The target was the enamine deaminase RidA from Pseudomonadota.

Target sequence: MVGGHLLYSPVVTLEGARLVFVSGLLARDRDGNIIGKGDMGAQIRQVGENLRTALAAAGASLDDLVRTTTYVTDIEEFFRHVDARQEYFGRALPTSTTVEVRRLSHPEFLVEVEAFAALPAG

Starting binder sequence: GDDDDVEGLEYVEVDDDDDGNGIVLRARVRSSSSDDIYDIDVRRYPVGSRARYRVRIVRLTPGEPPENIHIKFVKDLASARAAIREFARRQ

Folding the sequences together gives this model.
Amino acid sequence: MVGGHLLYSPVVTLEGARLVFVSGLLARDRDGNIIGKGDMGAQIRQVGENLRTALAAAGASLDDLVRTTTYVTDIEEFFRHVDARQEYFGRALPTSTTVEVRRLSHPEFLVEVEAFAALPAG
Amino acid sequence: GDDDDVEGLEYVEVDDDDDGNGIVLRARVRSSSSDDIYDIDVRRYPVGSRARYRVRIVRLTPGEPPENIHIKFVKDLASARAAIREFARRQ
């Protein structure tokens, strides 16, 4: 529980699932531009929309998330954005790891999220 | 039916704001041996001309963050109800 909001679960078990793996997503728009330079909140929302889009291409939604791993360059600033974090990453109560790193693949990226989702096997 | 006979199991009304998320059933199970409460939801997934269902069980322990989510995919709503009853009998 973070800031009085429930955002993750310590354990998720799956039975009969088809797994969806999403590579680490960064704050790029559909044209490839880096969004929200110096603005963690804007980058969280752009990464969140990119995650929604990637999941939808696999037939999944944010409600199907079972795992996220989040890499940030300023963890205290990241934690201040509770509403965006809950909206995009916390709705399904996935297992979660968040770590601070020195830098991501470009110095203007502030947040990267990789994710797993679970769907029916078919 | 058989759902009414399981101690600690209650079905909860699915509200209209669950629309779009596909939730078709909600339940709550109270443990007979601890203070644990389990919130359960069932989500319908269209798969071609048929459906599949996700049974999601969230363990709630008073005074603690939620622990252990179990997710089971089943073929129909009857199987989802059976899974809920079987789980509830163990609590």

All structures and binding outcomes here were computed predictions, and none was checked by experiment.

The first candidate carried the binder edits Y45P/R56Y. Y45, on strand 3, hydrogen-bonded to target D64 and lay against D64, L119 and P120, while R56, on strand 4, only grazed target R91 and A92. The pair was predicted to weaken binding greatly and was dropped. No reliable bound arrangement emerged. Proline removes the aromatic ring and tends to disrupt strands, a plausible cause, though the edits were not separated.

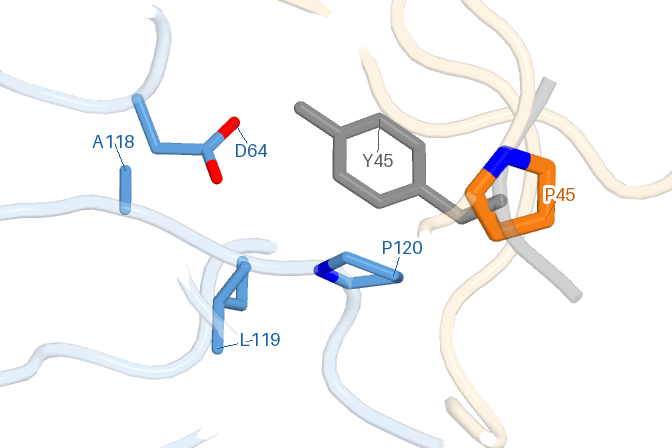
Y45P overlaid on the earlier pose near target D64, L119 and P120, with the old side chain gray, the new one orange and target residues blue. The close-ups each come from a single predicted structure, whose polar contacts are dashed; only those that persist from model to model count as bonds in the text.

R43L/Y45N changed the same tyrosine together with its strand 3 neighbor R43, which formed a salt bridge with target D64. This candidate underperformed badly in silico. It could not be placed on the target with confidence. Leucine has no charge and asparagine offers little nonpolar surface, so together they probably undermined the hold on target D64, L119 and P120.

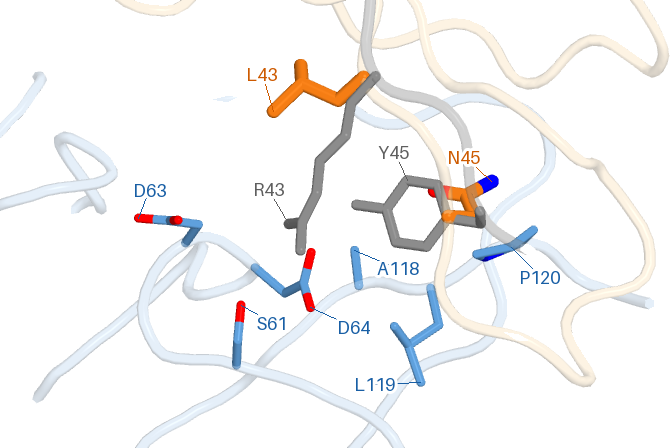
R43L/Y45N overlaid on the earlier pose, with target D63, D64, L119 and P120.

F73Y added a hydroxyl on strand 5. Binder F73 paired its backbone with target E15 and nestled against G16, A17, A118, L119 and P120. Predicted binding was essentially unchanged, so phenylalanine stayed. Tyrosine kept those contacts and added a hydrogen bond to the backbone of target A118, which may only have repaid the cost of taking the hydroxyl out of water.

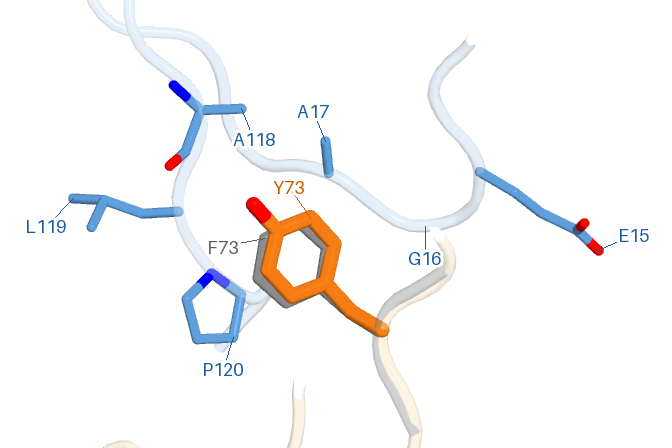
F73Y beside target E15, A17, A118, L119 and P120.

F73E put an acid where the ring had met that largely nonpolar target patch. The calculation strongly disfavored it. No dependable complex was found, probably because a carboxylate is costly to bury without a positive partner.

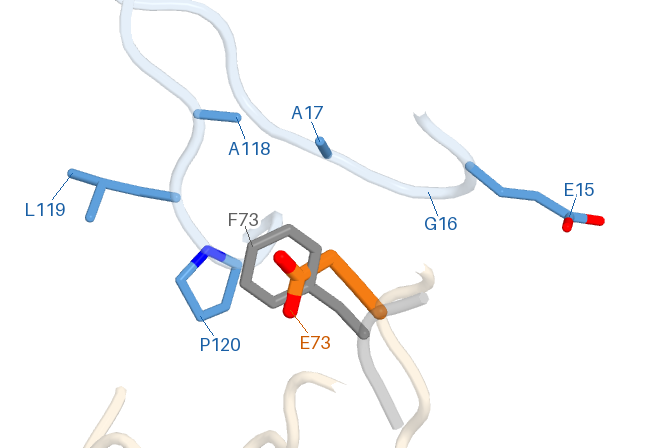
F73E with target E15, G16, A17, L119 and P120.

V47A/F73L replaced the same ring and shortened V47, a strand 3 residue that brushed target P120 and G122. The candidate underperformed in silico. A47 made no lasting contact, and L73 retained target E15, A17, L119 and P120 but lost G16 and A118. Contacts also shifted along strand 5, with binder N68 gaining target S9 and V12 as binder I69 lost target S9 and V11. Reduced packing from either smaller side chain could have been responsible.

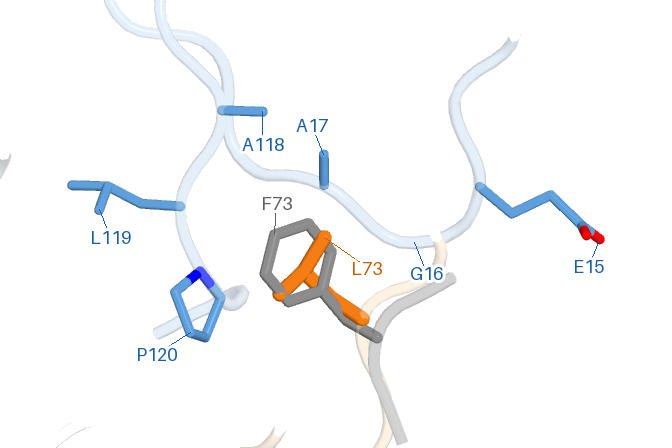
F73L near target G16, A17, A118, L119 and P120.

R56E/F73W reversed a charge at the fringe of target R91 and A92 and enlarged the ring resting on target A17 and P120. It was predicted to weaken binding sharply. With no trustworthy pose, the cause remained uncertain. Tryptophan may have been too bulky for the patch, but R56E could also have contributed.

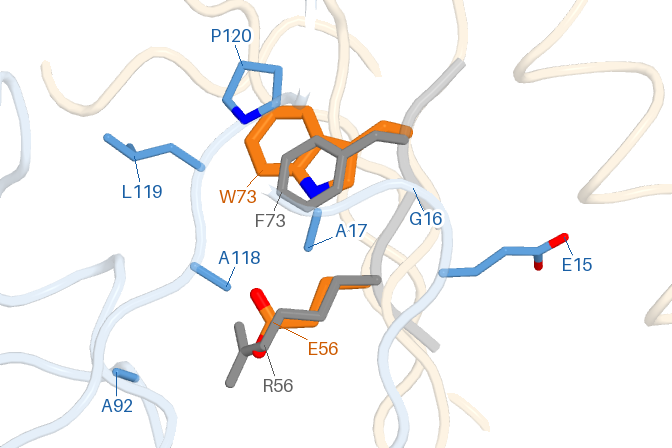
R56E/F73W with target A17, A92, L119 and P120.

In R54G/P66S, the original strand 4 arginine hydrogen-bonded to the backbone of target D63, and the loop proline touched target L6. The calculation showed no clear preference, and neither edit was kept. G54 had no stable contact and S66 met target P10. Binder R43 lost its salt bridge to target D64, and binder Y45 its packing there. The contacts did not explain why these losses were tolerated.

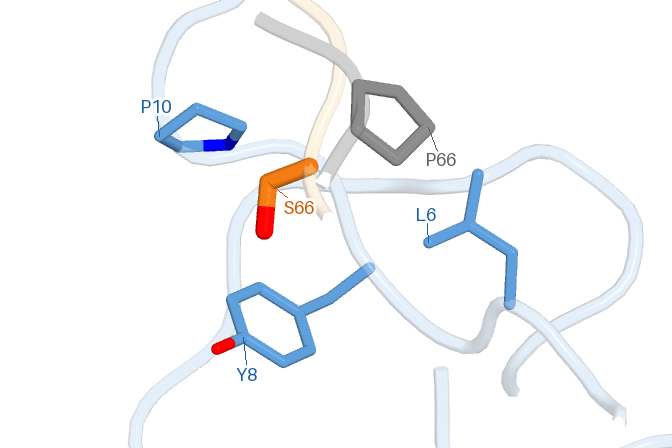
P66S alongside target L6, Y8 and P10.

F73L was then tried alone, at the ring spanning target G16, A17 and A118 to P120. It performed about as well as the start in silico and was not adopted. Leucine again lost target G16 and A118, with a similar shift along strand 5, but apparently supplied enough nonpolar surface. This suggested that V47A had contributed to the earlier decline.

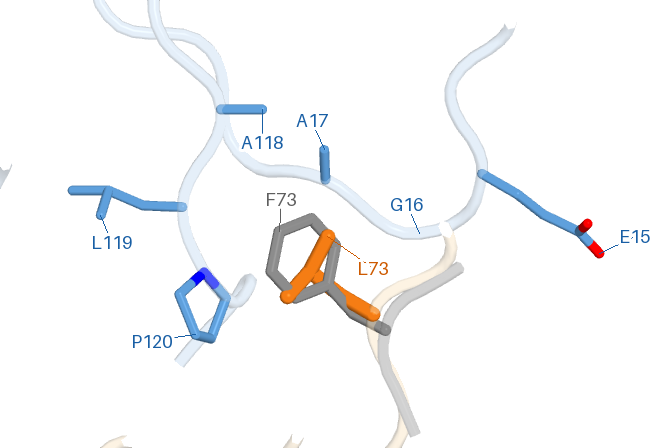
F73L among target E15, G16, A17, A118, L119 and P120.

R50T/E67W altered R50 on strand 4, which hydrogen-bonded to the backbone of target G122, and E67 on strand 5, which leaned on target P10. Predicted binding hardly moved, leaving the start as the best design so far. W67 spread over target S9, P10 and V11, but T50 made no steady contact, and binder P66 and I69 lost contacts. Gains and losses may have cancelled.

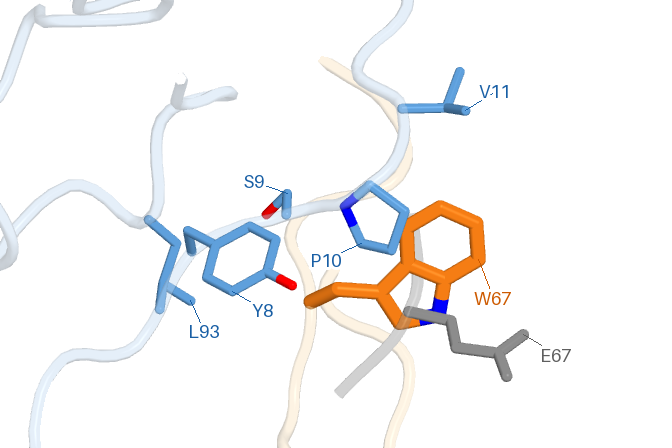
E67W with target S9, P10 and V11, the old binder overlaid on the new pose.

S49D/E67Q combined an edit at S49, a loop residue with no steady target contact, with another replacement of the glutamate on target P10. This candidate outperformed the start in silico and became the best design so far. D49 still had no regular partner, and Q67 only skimmed target S9, P10 and V11. The contacts did not account for the gain, and neither edit could be credited alone.

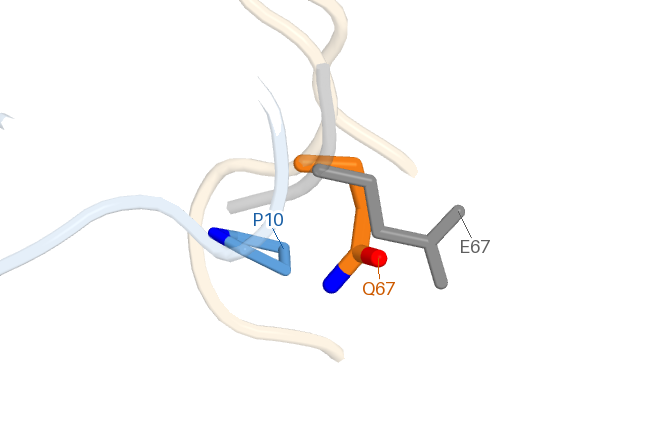
E67Q next to target P10.

With S49D/E67Q carried forward, I71L/F73Q changed two strand 5 residues. I71 paired its backbone with target T13 and E15 and touched L14, while F73 covered the patch around target A17 and P120. The pair was heavily disfavored by the calculation. Backbone pairing survived and L71 also reached target V12, but Q73 lost target A118. A polar amide on a nonpolar surface seemed the likelier problem.

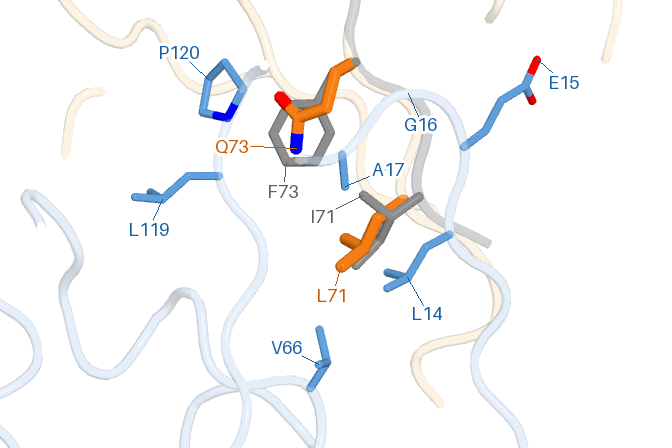
I71L/F73Q with target L14, E15, A17, L119 and P120.

F73L was revisited on the new background, where the ring still contacted target G16, A17 and A118 to P120. This time it was predicted to weaken binding. L73 lost target A118, and binder R52 lost its hydrogen bond to the backbone of target G122. Leucine appeared to be a marginal substitute whose adequacy depended on the rest of the binder.

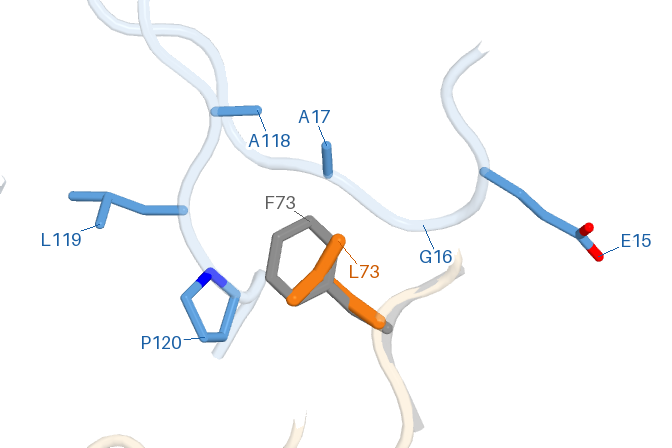
F73L beside target G16, A17, A118, L119 and P120.

K75A trimmed a binder loop lysine that had no persistent contact with the target. It made no appreciable difference in silico and was not retained. Alanine found no partner either, consistent with a position outside the interface.

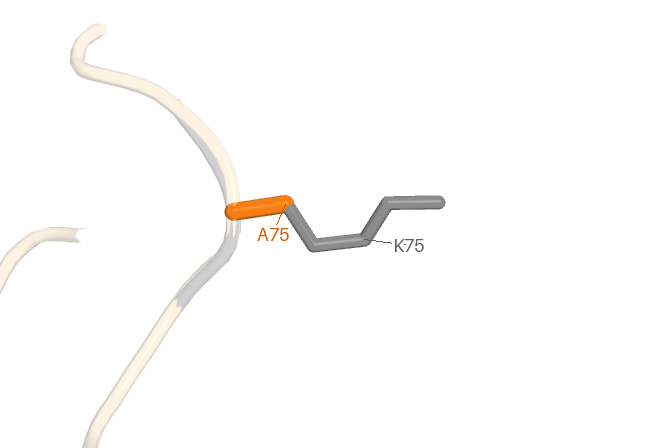
K75A, with no target residue near enough to be drawn.

R54H replaced the arginine that hydrogen-bonded to the backbone of target D63. The candidate underperformed the best design so far by a wide margin in silico. No convincing bound pose was obtained. Because glycine had been tolerated here alongside P66S, losing arginine was an incomplete explanation. The histidine ring itself may have fitted poorly, although the backgrounds also differed.

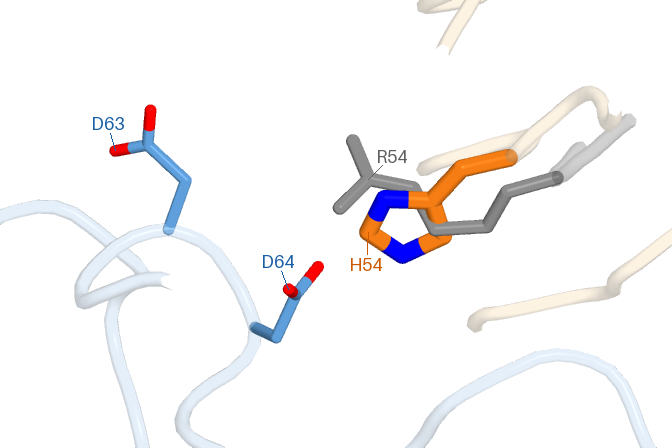
R54H near target D63 and D64.

P65D/F73L joined an edit at loop residue P65, in faint contact with target M1 and L6, to replacement of the ring on the target's A118 to P120 stretch. The calculation disfavored the combination. D65 settled against target M1 and L6, but L73 lost target A118 and binder Y45 lost target L119. The result resembled F73L alone on this background, suggesting that P65D offered no rescue.

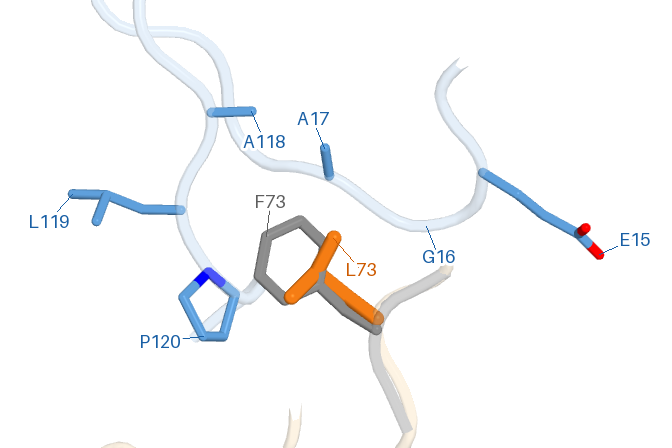
F73L with target E15, A17, A118, L119 and P120.

F73Q was next made by itself, exchanging the ring on target G16, A17 and A118 to P120 for an amide. It was predicted to weaken binding severely. Q73 kept most contacts but not target A118, while binder R54 lost target D63 and binder I69 lost target L93. Glutamine thus sufficed for a large decline without I71L. It touched the same residues as leucine on this background yet fared worse, pointing to polarity as the likely cost.

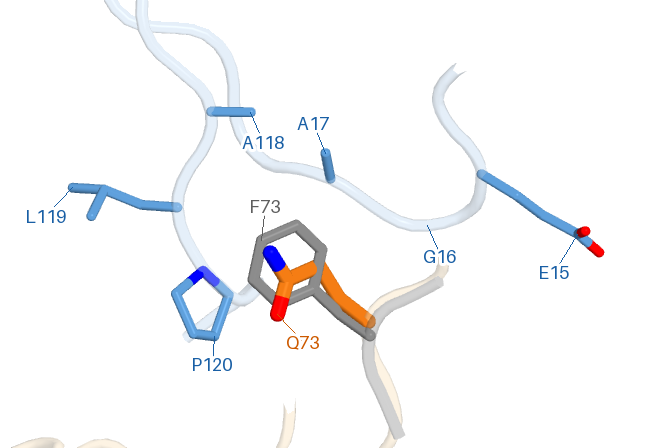
F73Q among target G16, A17, A118, L119 and P120.

N68V changed a strand 5 asparagine that rested against target V11. The edit was predicted to strengthen binding and was kept. V68 packed against target V12 and L93, and its backbone hydrogen-bonded to S9. Binder V47 and Q67 gained packing on target P120 and P10, respectively, and binder H70 bonded to the backbone of target T13. In exchange, binder P66 lost target L6, and binder I69 lost target S9 and V11. Valine is nonpolar and favors strands, so it probably suited both this surface and the local backbone.

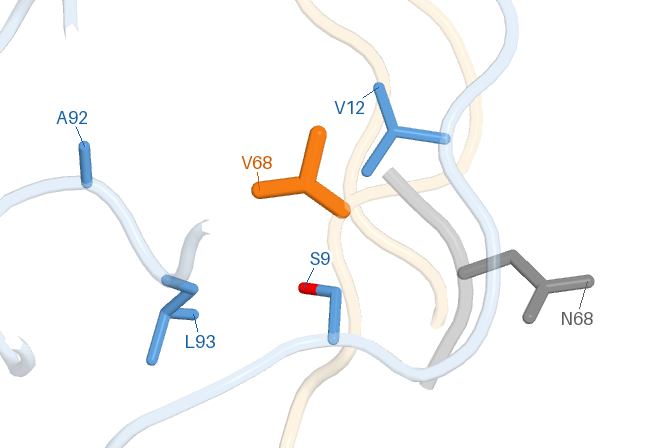
N68V with target S9, V12, A92 and L93, the old binder overlaid on the new pose.

The best design overall carried S49D/E67Q/N68V. It far outperformed the start in silico, and its interface was predicted with confidence.

Final binder sequence: GDDDDVEGLEYVEVDDDDDGNGIVLRARVRSSSSDDIYDIDVRRYPVGDRARYRVRIVRLTPGEPPQVIHIKFVKDLASARAAIREFARRQ

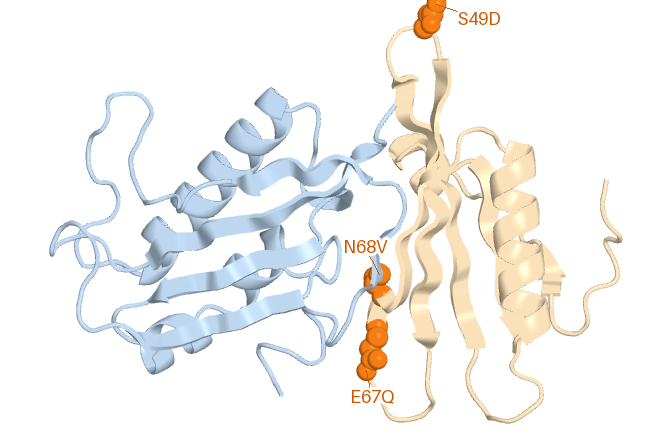
The whole final complex, with the target pale blue, the binder pale orange and side chains that differ from the start as orange spheres.

The predictions favored a binder that laid a strand along target T13 to E15, paired through the backbones of binder I69, I71 and F73. Nonpolar side chains accompanied this pairing: valine at binder position 68 against target V12 and L93, I71 against target V12 and L14, and phenylalanine or tyrosine at 73 against target G16, A17 and A118 to P120. Binder H70 and K72 supplied polar partners for target E15, though neither was varied. On the neighboring strands, the favored design kept R43 and R54 beside the acidic target pair D63 and D64, Y45 bridging target D64, L119 and P120, and V47 and R52 on target P120. Binder D49 and Q67 were favored together, for no evident structural reason.

The clearest things to avoid, by these predictions, were glutamate or glutamine at binder position 73 and histidine at 54, while leucine at 73 was neutral at best. Replacing Y45 with proline or asparagine, or F73 with tryptophan, was also strongly disfavored, though only tested alongside other edits. Added contacts alone did not ensure better predicted binding, and the calculations most consistently favored keeping well-fitting nonpolar side chains on the target's nonpolar patches.